Side-chain swaps in a nanobody against Campylobacter Cas2

The target is the CRISPR-associated endonuclease Cas2 from an unclassified Campylobacter: MSARDFIICYDIADKKRLAKVARYLEKIALRVQCSVFLWINPSGFEFEVIVGALRNLIDEYSDDLRIYRVKDAGVRMGAGLDLREPLVL

The starting binder is a nanobody: QVQLQESGGGLVQAGSSLRLACAATGSSSPISVMGWYRQAPGKQRGMVAIIGTGGSTKYADSVKGRFTISRDNAKNTVYLQMNSLKPEDTATYYCHALEIDSSGEEVDTTQYWGQGTQVTVSS

Predicted starting complex, target first:
């Protein structure tokens, strides 16, 4: 089974929630740029735990958080978790 | 097209240090993420250390405190200082570069890999 790396992108409406999401993601992933993180090869268990934590940190009605899978070299992509579209929370 | 060239591998005794370097050519701007992966025979390739253009870093637990990643954005070059080497660090070390374009409605990614440099740590 190939490694599964992910890009996490977000647009959080509230400054306080934004700071909490960023601080949380800094513990588990690499910041690439403002509101963009690279998440290296989480296990299936880690994925579920972290996605659950992110759901609790955001407001589903005003915030937008997306998780994209990094594709192998030369493949364009799109997204989804098998993944024609990003996982939108 | 980005090309990656690793250098600095070799055979050393346990407790020694090595410094790997990887130069990226074919890009006019700093690459979003650069880093090092390693693969020992019979094992899957795994992340060792990665670094973003702004200097943010991430390390595998097995190398924290012993390895240090750094980069020179002007040269598009990433370095891995490996201290207190152990036989378990024996592997082929691959340079990795990941371009991330999040400027559009979708995120585009492109990955590049070096050919690898061997690190062998004898006891």

The site lies mostly on the target's strands and adjoining loops. At the start, binder Val33, Met47, Ile50 and Leu98 cover a hydrophobic patch made of target Leu30, Val32, Leu38 and Ile40. The binder's long CDR3 loop also reaches target Ile7, Gln33, Tyr68, Val70 and Lys71. Residues are numbered sequentially along each chain, not by an antibody scheme.

All structures and binding outcomes here are computed predictions, not laboratory measurements. Each candidate makes one swap in the best design so far and is compared with it.

What does G52A, which adds a methyl group in CDR2, do to the starting design?

Prediction: Binding is improved, and the swap is kept. Binder Gly52 only grazes target Leu30, while Ala52 lightly touches target Arg31 and Val32 as well. Elsewhere, binder Leu98 and Thr109 come to rest on target Val70, though binder Gln44 loses its hydrogen bond to the target Met1 backbone and binder Ser56 loosens against target Leu30. Alanine may fill a small gap or steady the loop, since it allows fewer backbone shapes than glycine.

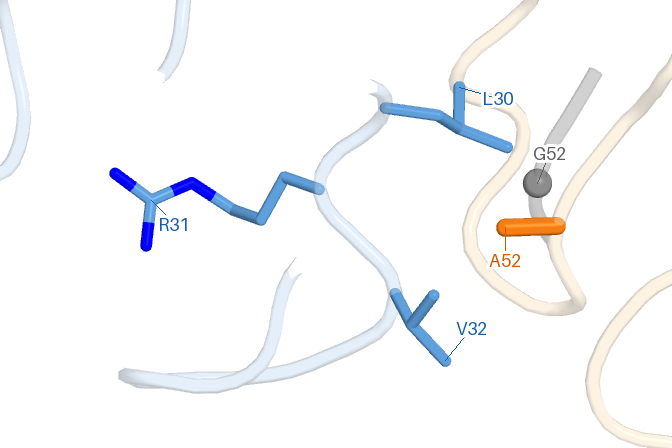
G52A is shown with the old residue in gray, the new side chain in orange, and target Leu30, Arg31 and Val32 in blue. Each close-up shows one of several predicted models, with close polar atoms joined by dashes; a bond that most other predictions lack is treated as absent in the text.

How does S56N, which replaces a CDR2 hydroxyl with an amide, fare?

Prediction: The swap is expected to help, and it joins Ala52 in the best design so far. Binder Ser56 only brushes target Leu30 and Arg31, whereas the longer Asn56 hydrogen-bonds to the Arg31 backbone. Binder Thr109 also gains a hydrogen bond to the backbone of target Lys71. These contacts appear together, so the gain cannot be assigned to the bond at position 56.

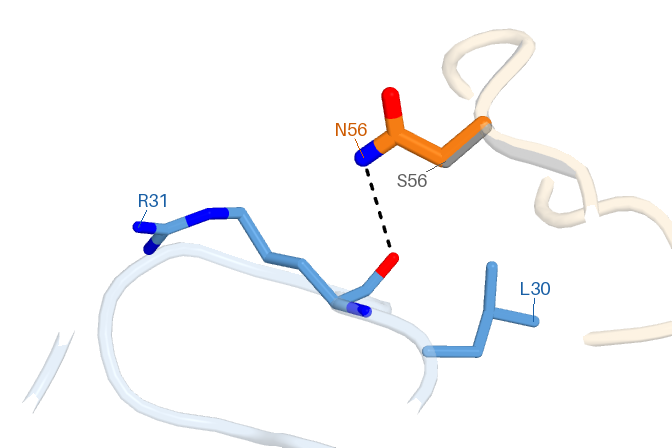
S56N is shown beside target Leu30 and Arg31.

What follows when Q111R brings a positive charge into CDR3?

Prediction: This candidate is predicted to bind more tightly and becomes the best design so far. Binder Gln111 lies against target Val70 and hydrogen-bonds to target Asp72. Arg111 keeps that packing, forms salt bridges with target Asp5 and Asp72, and hydrogen-bonds to the target Ala3 backbone. Its own backbone pairs with that of target Lys71 and Ala73.

In the framework, binder Tyr37 gains contact with target Ala3 and a hydrogen bond to target Asp5, and binder Met47 settles against target Ile40. Arginine probably suits this acidic spot because its broad, charged tip can donate hydrogen bonds in several directions.

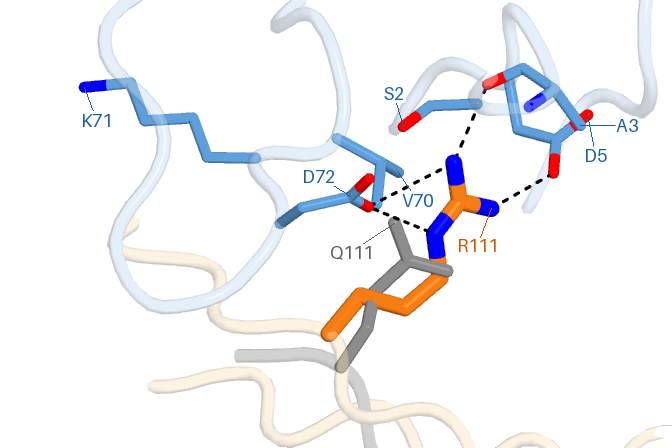
Q111R is shown among target Ala3, Asp5, Val70, Lys71 and Asp72.

What is the effect of I100F, which puts an aromatic ring in CDR3?

Prediction: Binding is greatly reduced, so Ile100 stays. The binder's isoleucine sits against target Ile7 and Val32. Phenylalanine keeps Val32 but leaves Ile7 for target Gln33 and Val36. The hydrogen bond from binder Ser102 to target Gln33 disappears, as do the salt bridge from binder Glu106 to target Arg66 and the contact of binder Tyr37 with target Ala3. The ring may be too bulky to fit without disturbing the loop.

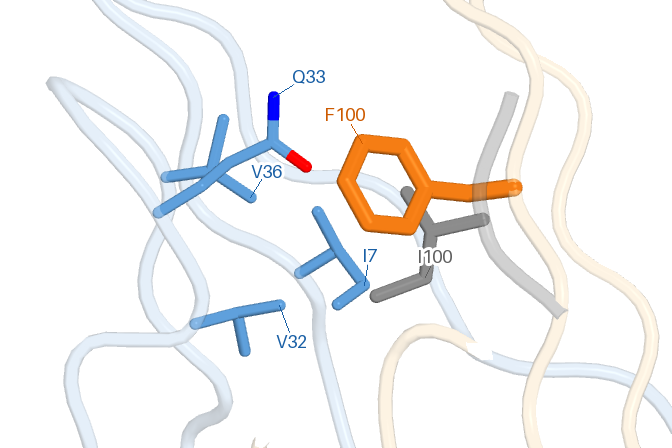
I100F is shown with target Ile7, Val32, Gln33 and Val36.

How does the design respond to T109K, a long, charged side chain in CDR3?

Prediction: The swap is expected to hurt badly and is dropped. Binder Thr109 hydrogen-bonds to the backbone of target Lys71. With lysine, the binder cannot be placed reliably on the target, so its new contacts are unknown. One possibility is that the position lacks room for a long chain with a charged end.

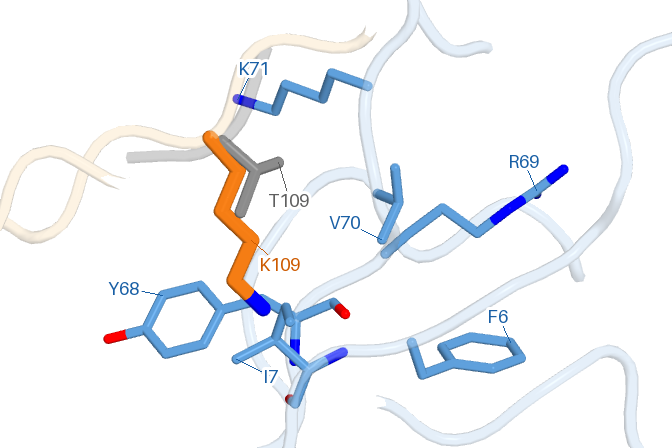
T109K is laid onto the earlier design's pose, near target Ile7, Tyr68, Val70 and Lys71.

What happens when V33Q makes a CDR1 position longer and polar?

Prediction: The candidate is predicted to bind far more weakly, and Val33 is retained. The binder's valine nestles against target Val32 and Leu38, while the glutamine variant yields no trustworthy model of the complex. An amide among those hydrophobic side chains would probably give up its water without finding a hydrogen-bond partner.

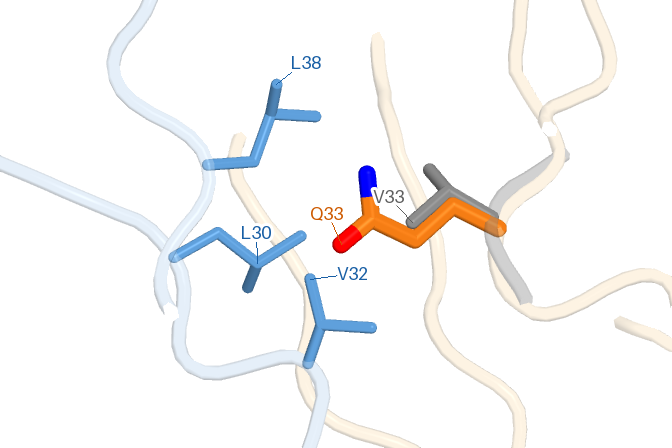
V33Q is laid onto the earlier design's pose, beside target Leu30, Val32 and Leu38.

Does N56D, which turns the CDR2 amide into an acid, alter binding?

Prediction: Binding is essentially unchanged, and Asn56 stays. Binder Asp56 loses the hydrogen bond to the target Arg31 backbone and only skims target Leu30 and Arg31. Elsewhere, binder Trp113 gains a hydrogen bond to target Asp72. Either the lost bond is worth little or the new one offsets it.

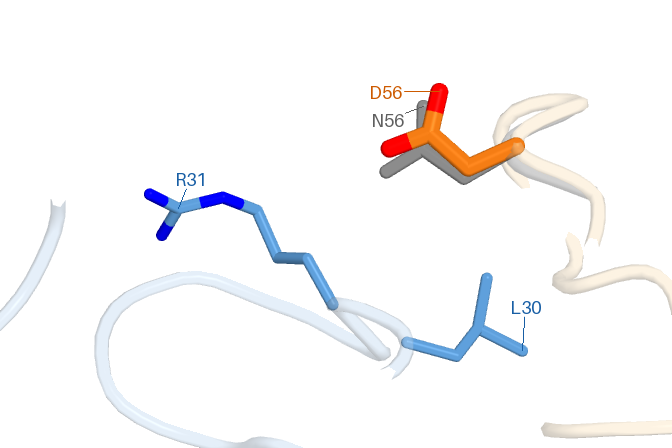
N56D is shown beside target Leu30 and Arg31.

What about the opposite charge at that position, N56K?

Prediction: Binding again stays about level, and the swap is not adopted. Binder Lys56 likewise trades the backbone hydrogen bond for a glancing touch on target Leu30 and Arg31, and binder Trp113 again bonds to target Asp72. Tolerance of both charges suggests an exposed position. The contacts do not settle why asparagine does better than serine yet no better than these two.

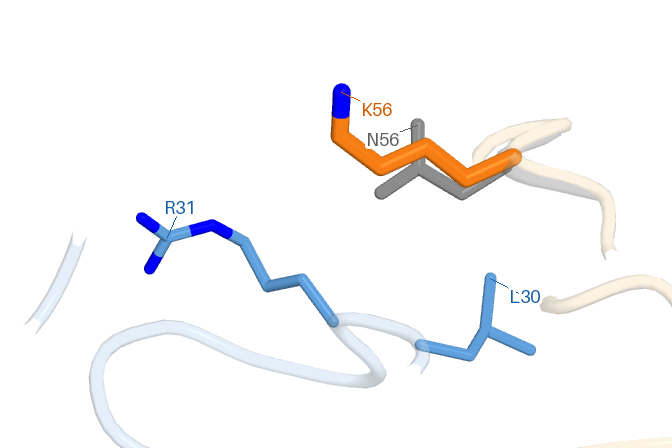
N56K is shown beside target Leu30 and Arg31.

How does L98I, an exchange of isomers in CDR3, turn out?

Prediction: Binding is sharply reduced, so leucine remains. Binder Leu98 spans target Leu38 and Val70, but the isoleucine variant has no dependable bound arrangement to inspect. The two residues are alike in size and hydrophobicity, which points to shape. Isoleucine branches closer to the backbone and may crowd its neighbours or fail to reach the same surface.

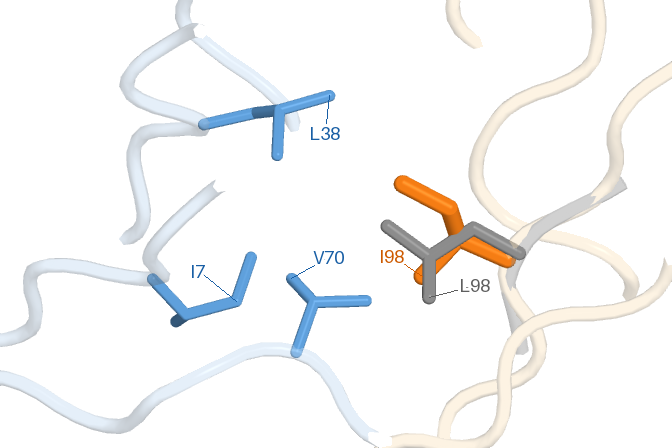
L98I is laid onto the earlier design's pose, with target Ile7, Leu38 and Val70.

What does one extra carbon in CDR3, through V107I, do?

Prediction: No real change in binding is expected, and Val107 is kept. Binder Val107 rests on target Cys9 and Tyr68, with a backbone hydrogen bond to Tyr68. Isoleucine preserves all of this and also reaches target Ile7. There seems to be room here, but added contact need not bring a predicted gain.

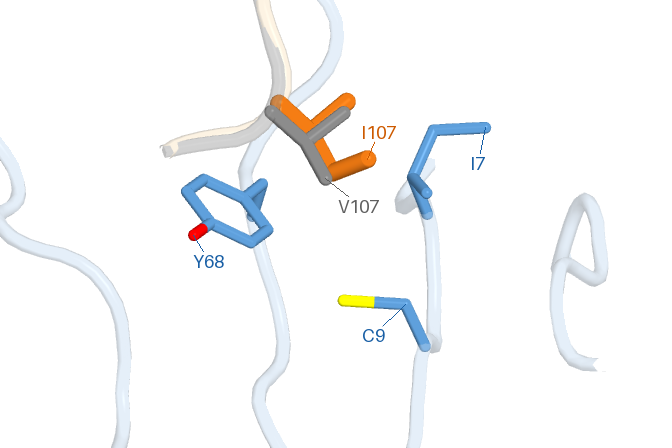
V107I is shown with target Ile7, Cys9 and Tyr68.

What comes of T57K, which adds a positive charge to CDR2?

Prediction: Binding is about the same, so the best design so far stands. Both threonine and lysine at binder position 57 make only faint contact with target Leu30, suggesting that the side chain points largely into solvent. Binder Trp113 gains a hydrogen bond to target Asp72, without evident benefit.

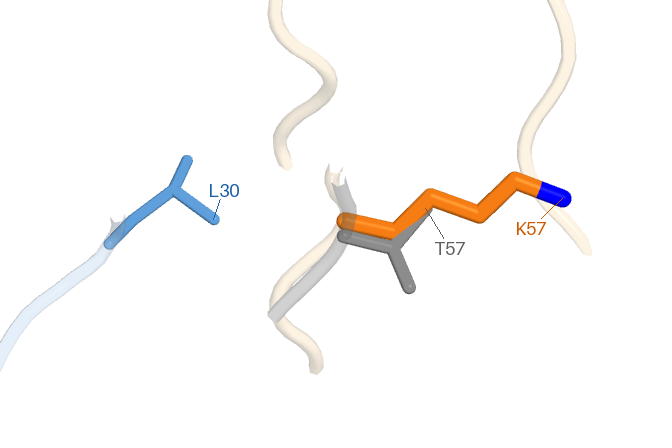
T57K is shown next to target Leu30.

And what does the neutral amide of T57Q do there?

Prediction: The swap is expected neither to help nor to hurt, and Thr57 remains. Binder Gln57 touches target Leu30 as lightly as threonine does, which fits a position on the rim of the interface.

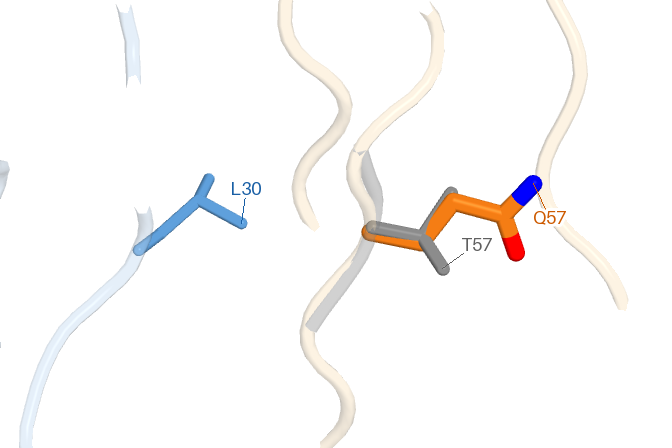
T57Q is shown next to target Leu30.

How does T109L, a hydrophobic replacement in CDR3, compare?

Prediction: This candidate is predicted to bind more weakly and is set aside. Binder Leu109 gives up threonine's hydrogen bond to the target Lys71 backbone and leans on target Ile7 and Tyr68. Binder Leu98, Ile100 and Trp113 gain contacts with target Ile7, Val36 and Asp72, respectively. However, binder Thr110 leaves target Ala73, and binder Arg111 loses its backbone pairing with target Lys71. Taken with T109K, this suggests that a small hydroxyl-bearing residue keeps this stretch aligned with the target, a role extra packing does not replace.

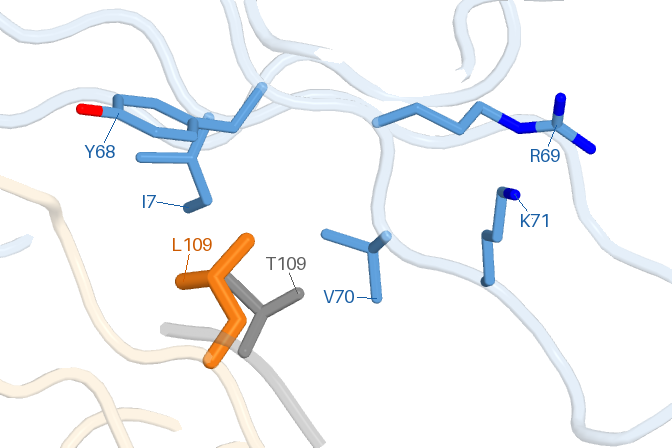
T109L is shown with target Ile7, Tyr68, Val70 and Lys71.

What results when R111E reverses a charge in CDR3?

Prediction: Binding is reduced, and arginine is retained. Binder Glu111 still lies against target Val70, Lys71 and Asp72, but it puts a negative charge near target Asp5 and Asp72, where arginine makes salt bridges. Repulsion is a likely contributor. Binder Tyr37 and Tyr112 also lose their contacts with target Ala3 and Ala73, respectively, and binder Val107 loses its backbone hydrogen bond to target Tyr68.

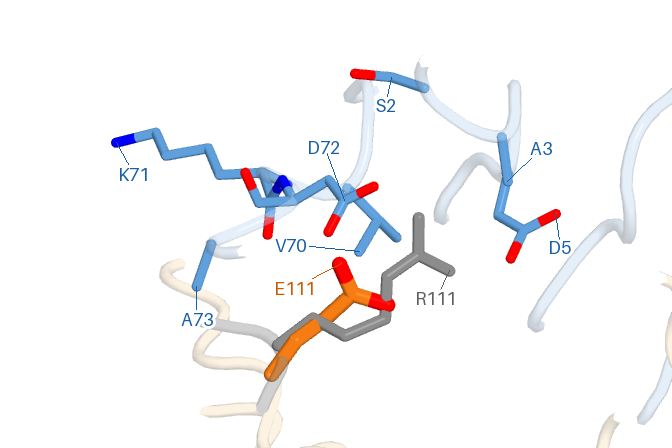
R111E is shown among target Asp5, Val70, Lys71 and Asp72.

How does an uncharged aromatic residue fare there, in R111Y?

Prediction: The swap is expected to hurt greatly and is not kept. Binder Tyr111 hydrogen-bonds to target Asp5 and presses against target Val70 and Asp72, but arginine's salt bridges and backbone bonds are gone. Target Val70 gains binder Thr109 and loses binder Leu98, while binder Tyr37 parts from target Ala3 and binder Glu106 from target Arg66. Tyrosine does worse than even glutamate, so the rigid ring's shape probably matters along with the missing charge.

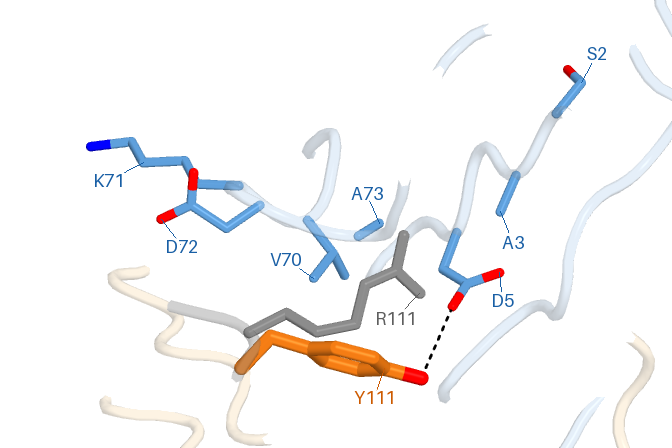
R111Y is shown among target Ala3, Asp5, Val70 and Asp72.

What does R111K, one basic residue for another, do?

Prediction: The candidate is predicted to bind much more weakly, so Arg111 stays. No reliable placement emerges for the lysine variant, leaving no contacts to explain the loss. Positive charge alone appears insufficient. Lysine's single amino group may be unable to link target Asp5, Asp72 and the Ala3 backbone as arginine does.

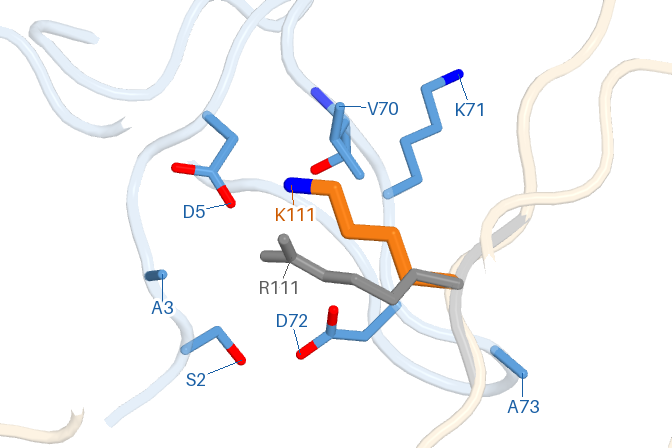
R111K is laid onto the earlier design's pose, near target Ala3, Asp5, Val70 and Asp72.

What happens when E106I replaces a CDR3 acid with a hydrophobic side chain?

Prediction: Binding is strongly reduced, and the swap is discarded. Binder Glu106 forms a salt bridge with target Arg66, and it both hydrogen-bonds to and lies against target Tyr68. Isoleucine finds no consistent partner, the binder shifts on the target, and binder Tyr37 loses target Ala3. The glutamate plausibly anchors this part of the loop through polar interactions that a hydrocarbon cannot make.

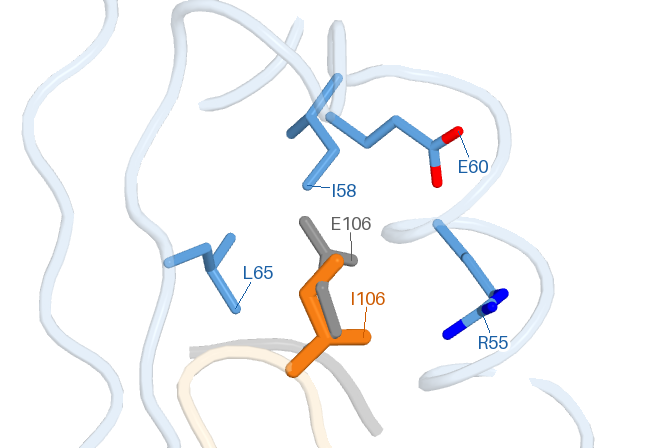
E106I is shown with the old binder laid onto the new pose, near target Arg55, Ile58, Glu60 and Leu65.

The best design overall carries G52A, S56N and Q111R: QVQLQESGGGLVQAGSSLRLACAATGSSSPISVMGWYRQAPGKQRGMVAIIATGGNTKYADSVKGRFTISRDNAKNTVYLQMNSLKPEDTATYYCHALEIDSSGEEVDTTRYWGQGTQVTVSS

It is predicted to bind far more tightly than the starting design, although confidence in its modelled interface is only moderate.

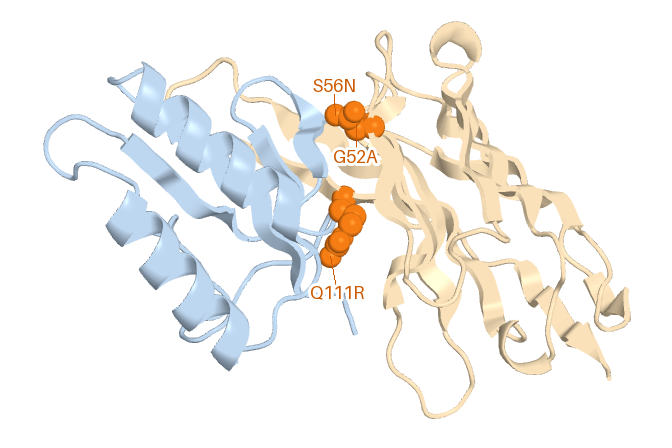
The whole final complex is shown with the target in pale blue, the binder in pale orange, and the side chains that differ from the start as orange spheres.

For this target, the predictions favor a closely fitted hydrophobic centre with specific polar anchors in CDR3. The centre uses binder Val33, Leu98 and Ile100 against target Ile7, Val32, Leu38 and Val70, with either valine or isoleucine at binder position 107. The favored anchors are binder Arg111 between target Asp5 and Asp72, binder Thr109 at the target Lys71 backbone, and binder Glu106 beside target Arg66 and Tyr68.

In the binder's CDR2, the predictions prefer alanine to glycine at 52 and asparagine to serine at 56, where aspartate and lysine do about as well. Position 57 accepts threonine, lysine or glutamine. The binder changes to avoid are a polar amide at 33, an aromatic ring at 100, longer side chains at 109, and loss of the acid at 106 or the arginine at 111. Even conservative swaps such as L98I and R111K carry a large predicted cost, so shape deserves as much attention as charge and hydrophobicity.